Q: How does a small protein grip a surface that mixes charged side chains, which are costly to strip of water, with the nonpolar rings of proline and tryptophan? That is the problem posed by this target, a glyoxalase/bleomycin resistance/dioxygenase family protein from Pseudomonadota.

The target sequence is: MNVEIKGGIDIAIKVPAHEYQQTLVFYRNTIGLKEITDKPPAIGFELGPNRLWIDEAPGLSQAEVWLELFTPDFGLAAQHIKECGITRCDTVEPLPEGFKGGWLMSPCNIVHMLREPEAW

The starting minibinder, 63 residues long, is: MRRFREFAELLPELGNYFLFRAEDGNYYVIREDENGEEVEEYQFLTLSAATYFLYYVAELAAR

Predicted complex (target, then binder):
């Protein structure tokens, strides 16, 4: 069993519309995190070893945090996750055809991207 | 039916792919042919997801 799953890099906070601008001010100005500039027009910040993305989500009444997991072999990891009884939720957001990854829901209903690392 | 483009200013052109926000509140990544006609379209709820997709498909096209 050569399944390997480890923490990823990207974290997204889905922020309700009425809190979006002040959330940007918080990370950008109050905390003063370094802003990511190589992926316009997305708004993101360096957060230790992670990248923190702040997304406006008009349909939400309160914020959600979406996390990321890496695996070198999505096929094996997806099979392992299925065998452990974990639910896939690939319909939460479209992924490109042929993308080596998918969406899963933790038991406490937190969305996670499970994918192969892009650079490697 | 025409798609409305509300958010296209200063967006990167990566190959022939473009990212915009439509008046329906969703984000779209489209590919245009050499005549400027839309030949592919992908819809997203979030700007980050659309942006990640944009950079991913543009990287693949550059191979």

A: It has to find polar partners for the groups it buries and fit closely against the rings. None of these binders has been made or assayed, so structures and binding effects are all predictions. Each variant is built on the best design so far and compared with it. Residues are the binder's unless marked as the target's.

Q: Do Leu11Val, Ser48Val, Phe53Leu and Tyr55Met together improve complementarity with the target?

A: No, predicted binding worsens, so the starting design stays. Originally, Leu11 touches target Pro41, Ser48 hydrogen-bonds to target Asp55, Phe53 covers target Pro96, and Tyr55 meets target Lys39 and Pro40. The variant cannot be placed reliably on the target, so its contacts offer no explanation.

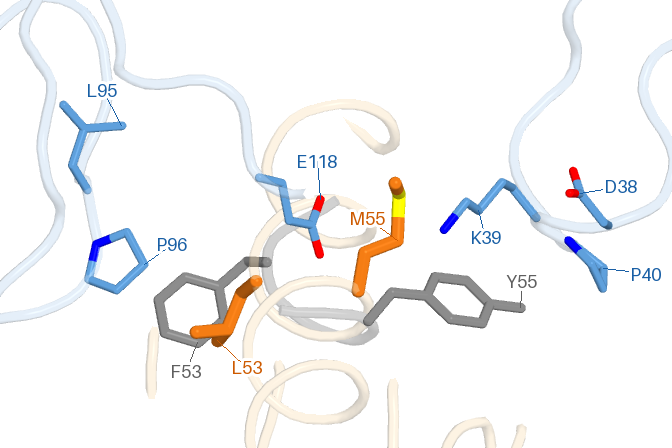
Tyr55Met and Phe53Leu are overlaid on the earlier pose near target Lys39, Pro40 and Pro96, with old side chains gray, new ones orange and target residues blue. In every panel, a dashed line is a polar contact in that particular model; the text follows the consensus of the predictions, so the two can differ.

Q: Does Tyr52Leu make the association less stable?

A: No, the modelled association becomes more stable, and Leu52 is kept. In the binder's helix, tyrosine only grazes target Asp10, whereas leucine nestles against target Lys39, Trp53 and Trp120. The smaller side chain probably fits this spot better.

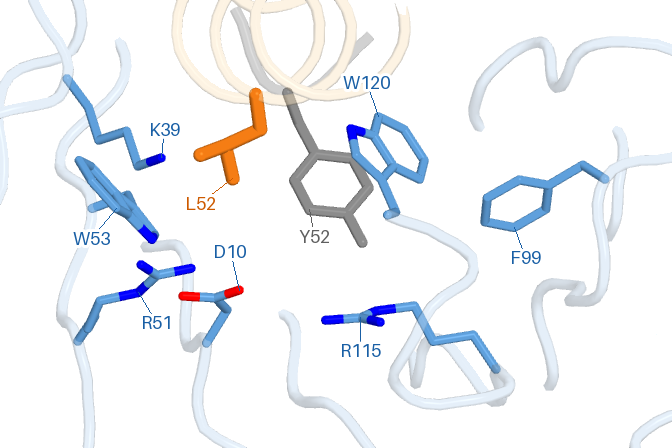
Tyr52Leu is shown with target Asp10, Lys39, Trp53 and Trp120.

Q: Does Thr46Tyr make the binder stick better?

A: Yes, it improves predicted binding and is carried forward. From the loop before the helix, threonine touches target Lys14 and Asp55. Tyrosine keeps both, reaches target Ala57 and Trp66, and makes a backbone hydrogen bond to target Glu93. The ring seems to cover surface that threonine leaves open.

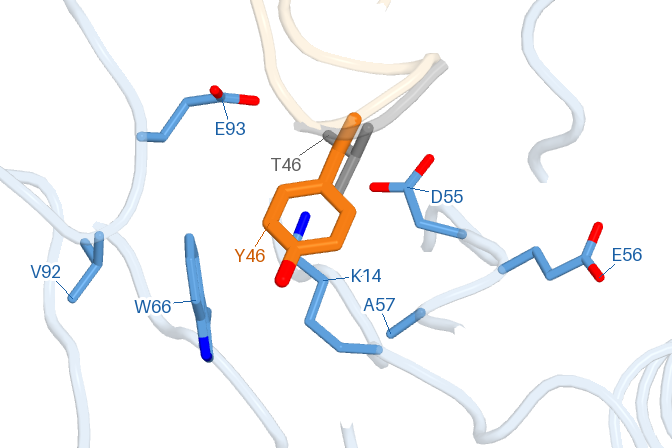
Thr46Tyr is shown with target Lys14, Asp55, Ala57, Trp66 and Glu93.

Q: Do Tyr42Met, Phe44Tyr, Ala49Asn and Leu52Glu improve the fit?

A: Yes, computed binding improves, and all four stay. Met42 preserves a contact with target Pro96, strand residue Tyr44 adds a hydrogen bond to the backbone of target Pro94, and Asn49 adds one to target Lys14. Glu52 trades tryptophan packing for a salt bridge with target Arg115, though it lies near the like charges of target Asp10 and Glu68. The new polar pairings may explain the gain, but none is isolated.

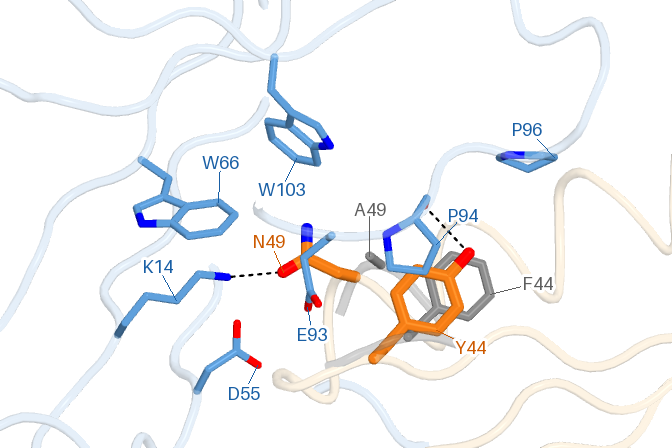
Phe44Tyr and Ala49Asn appear beside target Lys14, Glu93 and Pro94.

Q: Does Tyr56Ile destabilize the complex?

A: Yes, the complex is predicted to be less stable, so Tyr56 remains. Both side chains reach from the helix to target Pro96 and Phe99. Elsewhere, Leu11, Met42 and Ser48 lose packing while new salt bridges form, leaving no clear cause.

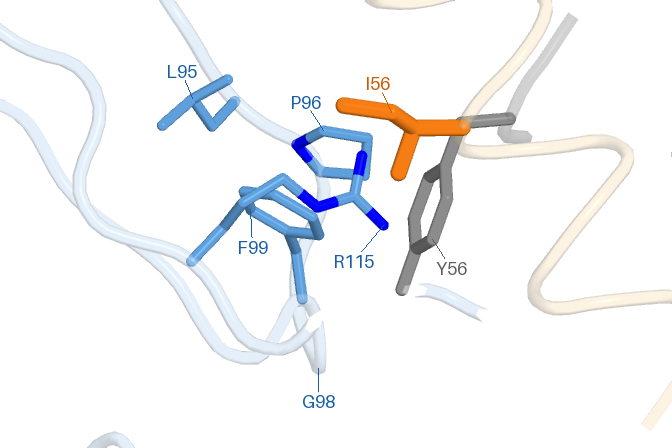
Tyr56Ile is shown with target Pro96 and Phe99.

Q: Does Ser48Tyr give a firmer hold?

A: No, it makes predicted binding far worse and is dropped. Serine rests against target Trp53 and bonds to target Asp55 through both hydroxyl and backbone. Tyrosine's hydroxyl bonds to target Asp10 instead, and Glu52 loses its salt bridge with target Arg115. The site probably needs a hydroxyl on a short side chain.

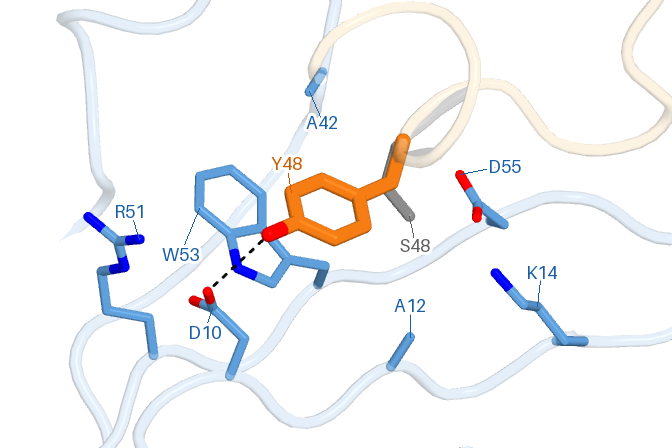
Ser48Tyr is shown with target Asp10, Trp53 and Asp55.

Q: Do Tyr44Phe, Leu45Arg, Tyr46Thr and Leu47Val make the surfaces more complementary?

A: No, modelled binding worsens, and none is kept. Phe44 lacks the hydroxyl that bonds to target Pro94, Thr46 loses target Trp66, and Val47 loses target Ala42. New hydrogen bonds from Thr46, and from Arg45 to the backbone of target Val92, apparently do not compensate.

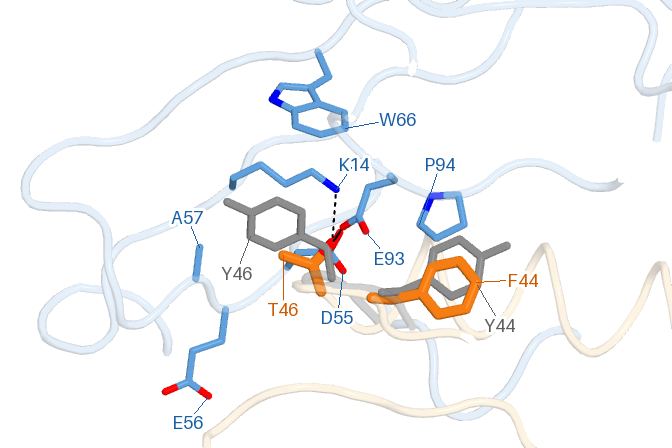
Tyr46Thr and Tyr44Phe appear beside target Lys14, Trp66, Glu93 and Pro94.

Q: Does Pro12Ala weaken the association?

A: No, predicted stability rises, and Ala12 joins the best design so far. Proline in this first strand has no lasting contact, while alanine touches target Pro41. Arg21 also pairs with target Glu56 and Glu52 bonds to target Trp120, although Tyr44 loses its hydrogen bond. Removing proline's backbone constraint may let the strand settle better.

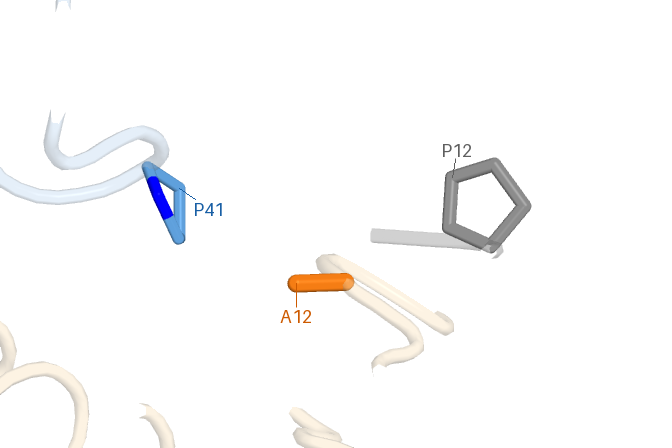
Pro12Ala is shown near target Pro41, with the old binder overlaid on the new pose.

Q: Does Leu47Ala help the binder stick?

A: No, it makes computed binding worse, so it is not adopted here. Leucine, at the start of the helix, lies against target Pro41 and Ala42; alanine merely brushes target Asp55. Lost nonpolar packing is a plausible cost in this background.

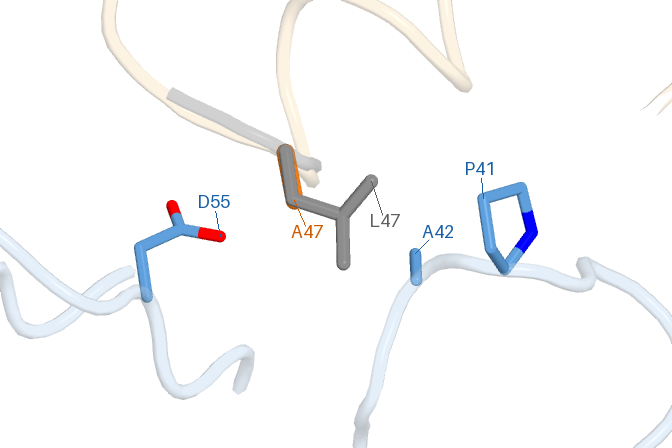
Leu47Ala is shown with target Pro41, Ala42 and Asp55.

Q: Do Gln43Lys, Tyr46Thr, Asn49Val and Glu52Met improve complementarity?

A: No, predicted binding is essentially unchanged, and the set is left out. Lys43 stays peripheral, Thr46 gives up target Ala57 and Trp66, and Val49 swaps a bond to target Lys14 for contact with target Trp103. Met52 removes a charge near target Asp10 and lies against target Phe99, Arg115 and Trp120. Gains and losses may cancel.

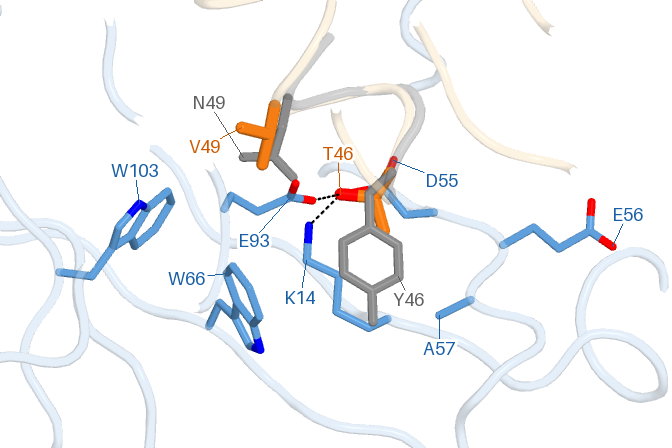
Tyr46Thr and Asn49Val appear beside target Lys14, Trp66, Glu93 and Trp103.

Q: Does Ala12Glu make the complex less stable?

A: No, modelled stability is about the same, and Ala12 stays. Either residue touches target Pro41, which suggests that being rid of proline matters more here than having alanine.

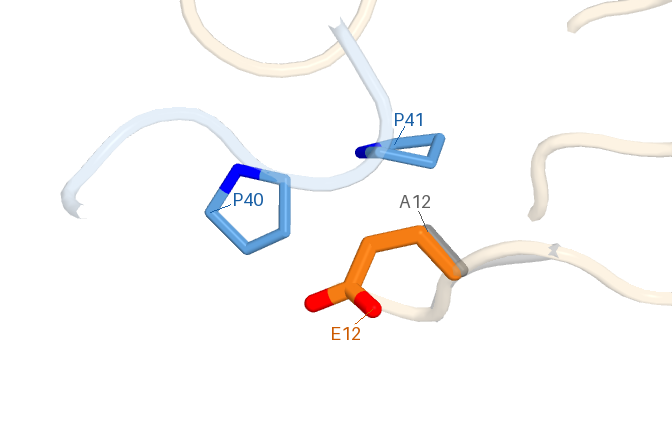
Ala12Glu is shown with target Pro40 and Pro41.

Q: Do Leu45Arg, Tyr46Thr, Tyr55Trp and Tyr56Met tighten the grip?

A: No, predicted binding is far worse, and all are discarded. Arg45 loses the backbone bond to target Glu93, and Thr46 retains only target Ala57. Trp55 keeps the tyrosine's contacts, while Met56 leaves target Trp120 for target Leu95 and Phe99. The binder shifts on the target, possibly because its loop is no longer anchored, though no single substitution can be blamed.

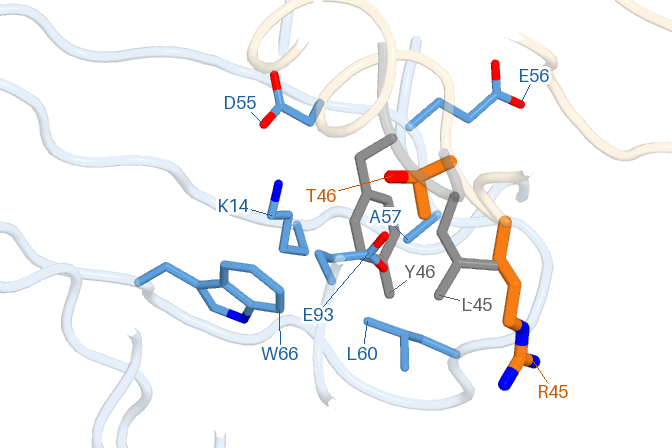
Tyr46Thr and Leu45Arg appear beside target Lys14, Ala57, Trp66 and Glu93.

Q: Do Leu19Val, Gln43Lys, Thr51Ser and Tyr56Ile make a better match for the target?

A: No, computed binding worsens greatly, and the variant is set aside. Val19 and Ser51 both give up packing on target Pro41, although Ser51 bonds to the backbone of target Lys39. Ile56 exchanges target Trp120 for target Phe99, and Lys43 remains marginal. Thinner packing around that proline may contribute, as may the loss of Arg21's salt bridge.

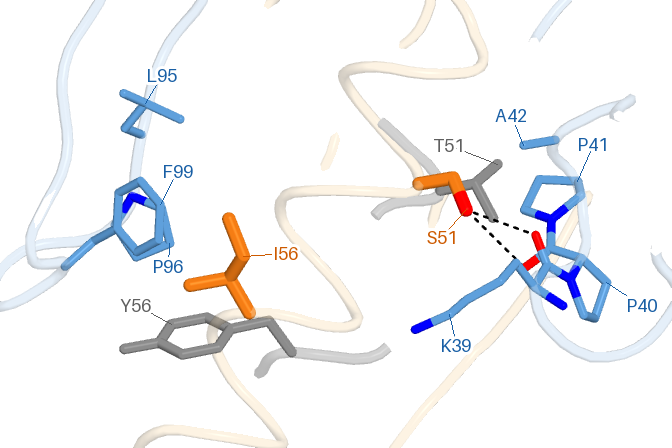
Thr51Ser and Tyr56Ile appear beside target Lys39, Pro41, Pro96 and Phe99.

Q: Do Tyr44Phe, Tyr46Thr, Asn49Ala and Glu52Tyr loosen the association?

A: Yes, it is predicted to be less stable, so nothing carries forward. Phe44 loses target Pro94, Thr46 loses target Ala57 and Trp66, and Ala49 cannot hydrogen-bond to target Lys14. Tyr52 bonds to target Asp10 and Arg51, seemingly too little to offset those losses.

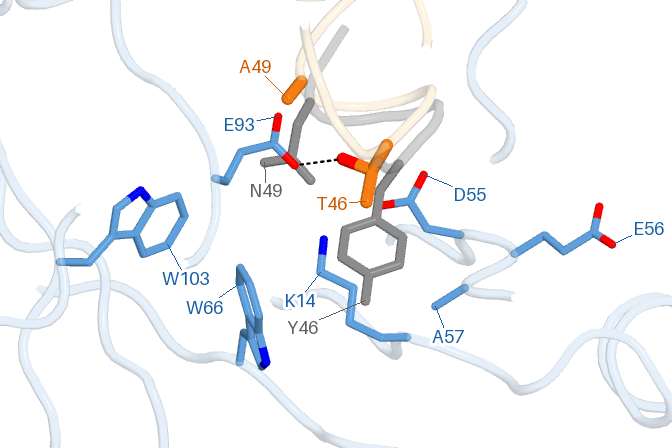
Tyr46Thr and Asn49Ala appear beside target Lys14, Ala57, Trp66 and Glu93.

Q: Does Leu60Arg make the binder stick better?

A: No, expected binding stays roughly where it was, and the design is left as it is. Leucine, late in the helix, has no stable partner, and arginine only skims target Glu118, Ala119 and Trp120.

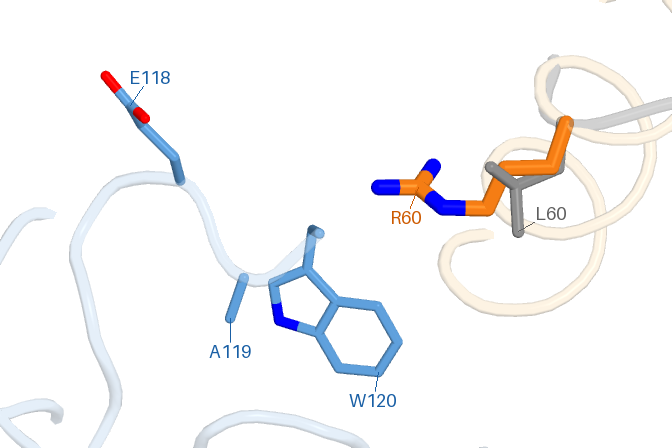
Leu60Arg is shown with target Glu118, Ala119 and Trp120.

Q: Does Val57Leu improve the fit?

A: No, predicted binding is about the same, so this variant is passed over. The longer side chain reaches from the helix to target Pro96, which valine does not. However, Arg21 loses its salt bridge and Glu52 loses target Trp120, perhaps offsetting the added packing.

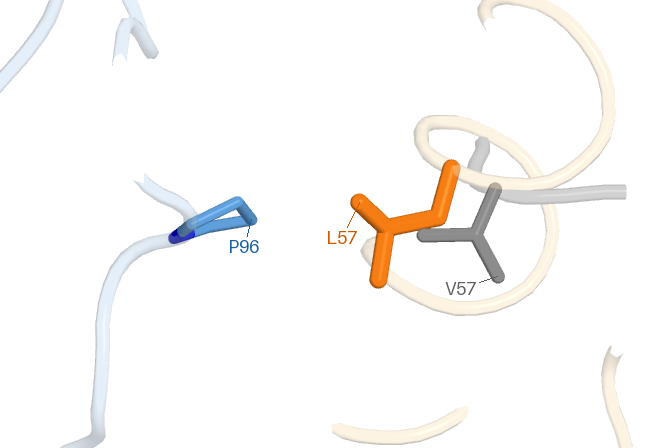
Val57Leu is shown with target Pro96.

Q: Do Gln43Lys, Tyr44Phe, Leu47Val and Tyr56Ile destabilize the association?

A: No, computed stability hardly moves, and the best design so far stands. Lys43 stays at the edge, Phe44 keeps the ring's contacts, Val47 holds target Pro41, and Ile56 touches target Pro96 and Phe99. Extra packing by Phe53 and a salt bridge from Glu52 to target Arg115 may explain why Ile56 is tolerated here.

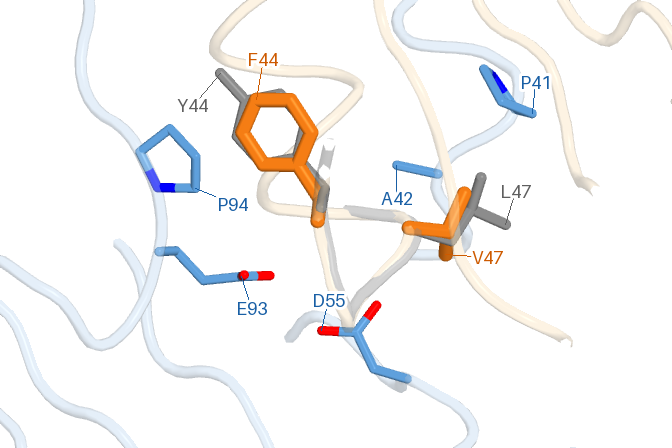
Leu47Val and Tyr44Phe appear beside target Pro41, Ala42, Glu93 and Pro94.

Q: Does Leu45Tyr strengthen the hold?

A: No, modelled binding stays about level, and Leu45 remains. Both residues bond to target Glu93 through the loop's backbone, and the ring's added contact with that glutamate appears to be worth little.

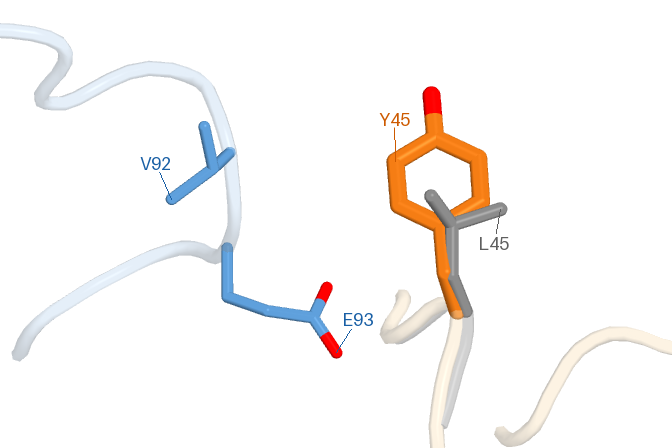
Leu45Tyr is shown with target Val92 and Glu93.

Q: Do Leu19Val, Leu47Ala, Val57Leu and Leu60Arg improve complementarity?

A: Yes, predicted binding improves, and all four are kept. Val19 and Ala47 still touch target Pro41, now joined by Tyr27. Leu57 reaches target Pro96, and Arg60 bonds to the backbone of target Glu97. Singly, Leu47Ala is unfavorable and Val57Leu and Leu60Arg are neutral, so the effects seem interdependent. Perhaps the two smaller side chains let the binder settle differently around target Pro41.

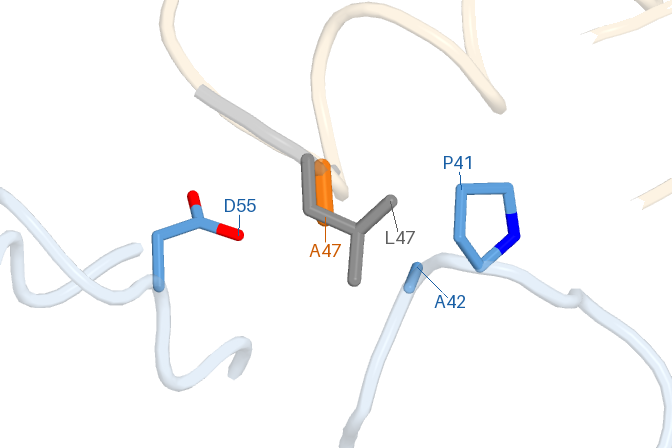
Leu47Ala is shown with target Pro41, Ala42 and Asp55.

Q: Which design is best overall?

A: That last variant, which is predicted to bind far better than the start and has a confidently modelled interface. It carries Pro12Ala, Leu19Val, Tyr42Met, Phe44Tyr, Thr46Tyr, Leu47Ala, Ala49Asn, Tyr52Glu, Val57Leu and Leu60Arg.

Its sequence is: MRRFREFAELLAELGNYFVFRAEDGNYYVIREDENGEEVEEMQYLYASNATEFLYYLAERAAR

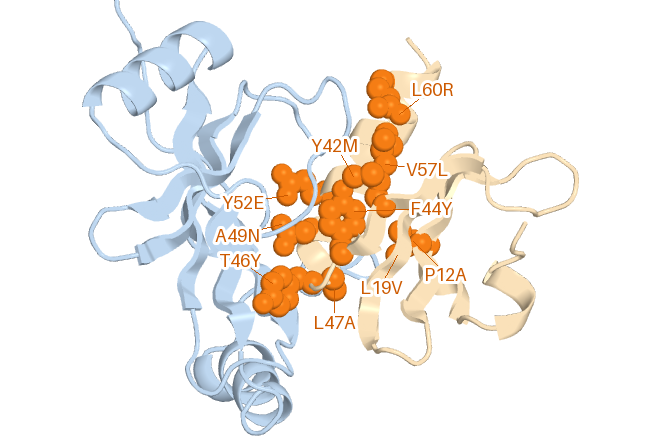
The whole final complex has the target in pale blue and the binder in pale orange, with side chains that differ from the start as orange spheres.

Q: What does this target want from a binder?

A: The predictions favor nonpolar cover over two proline patches. Leu11, Ala12, Val19, Tyr27 and Ala47 surround target Pro40 and Pro41, while Met42, Tyr44, Phe53, Tyr56 and Leu57 line the target loop from Pro94 to Phe99. Between them, they favor tyrosine at 46 to reach target Trp66, a small hydroxyl at 48 for target Asp55, and backbone bonds from 45 and 46 to target Glu93. Arg21, Asn49 and Glu52 pair with target Glu56, Lys14 and Arg115, respectively, though a variant with nonpolar residues at 49 and 52 does about as well.

They disfavor proline at 12, a bulky ring at 48, and trimming 47 or 56 in isolation. Side chain changes at 43 and 45 show no benefit. Sizes around target Pro41 are best chosen together, since a substitution that hurts alone can belong to a better combination.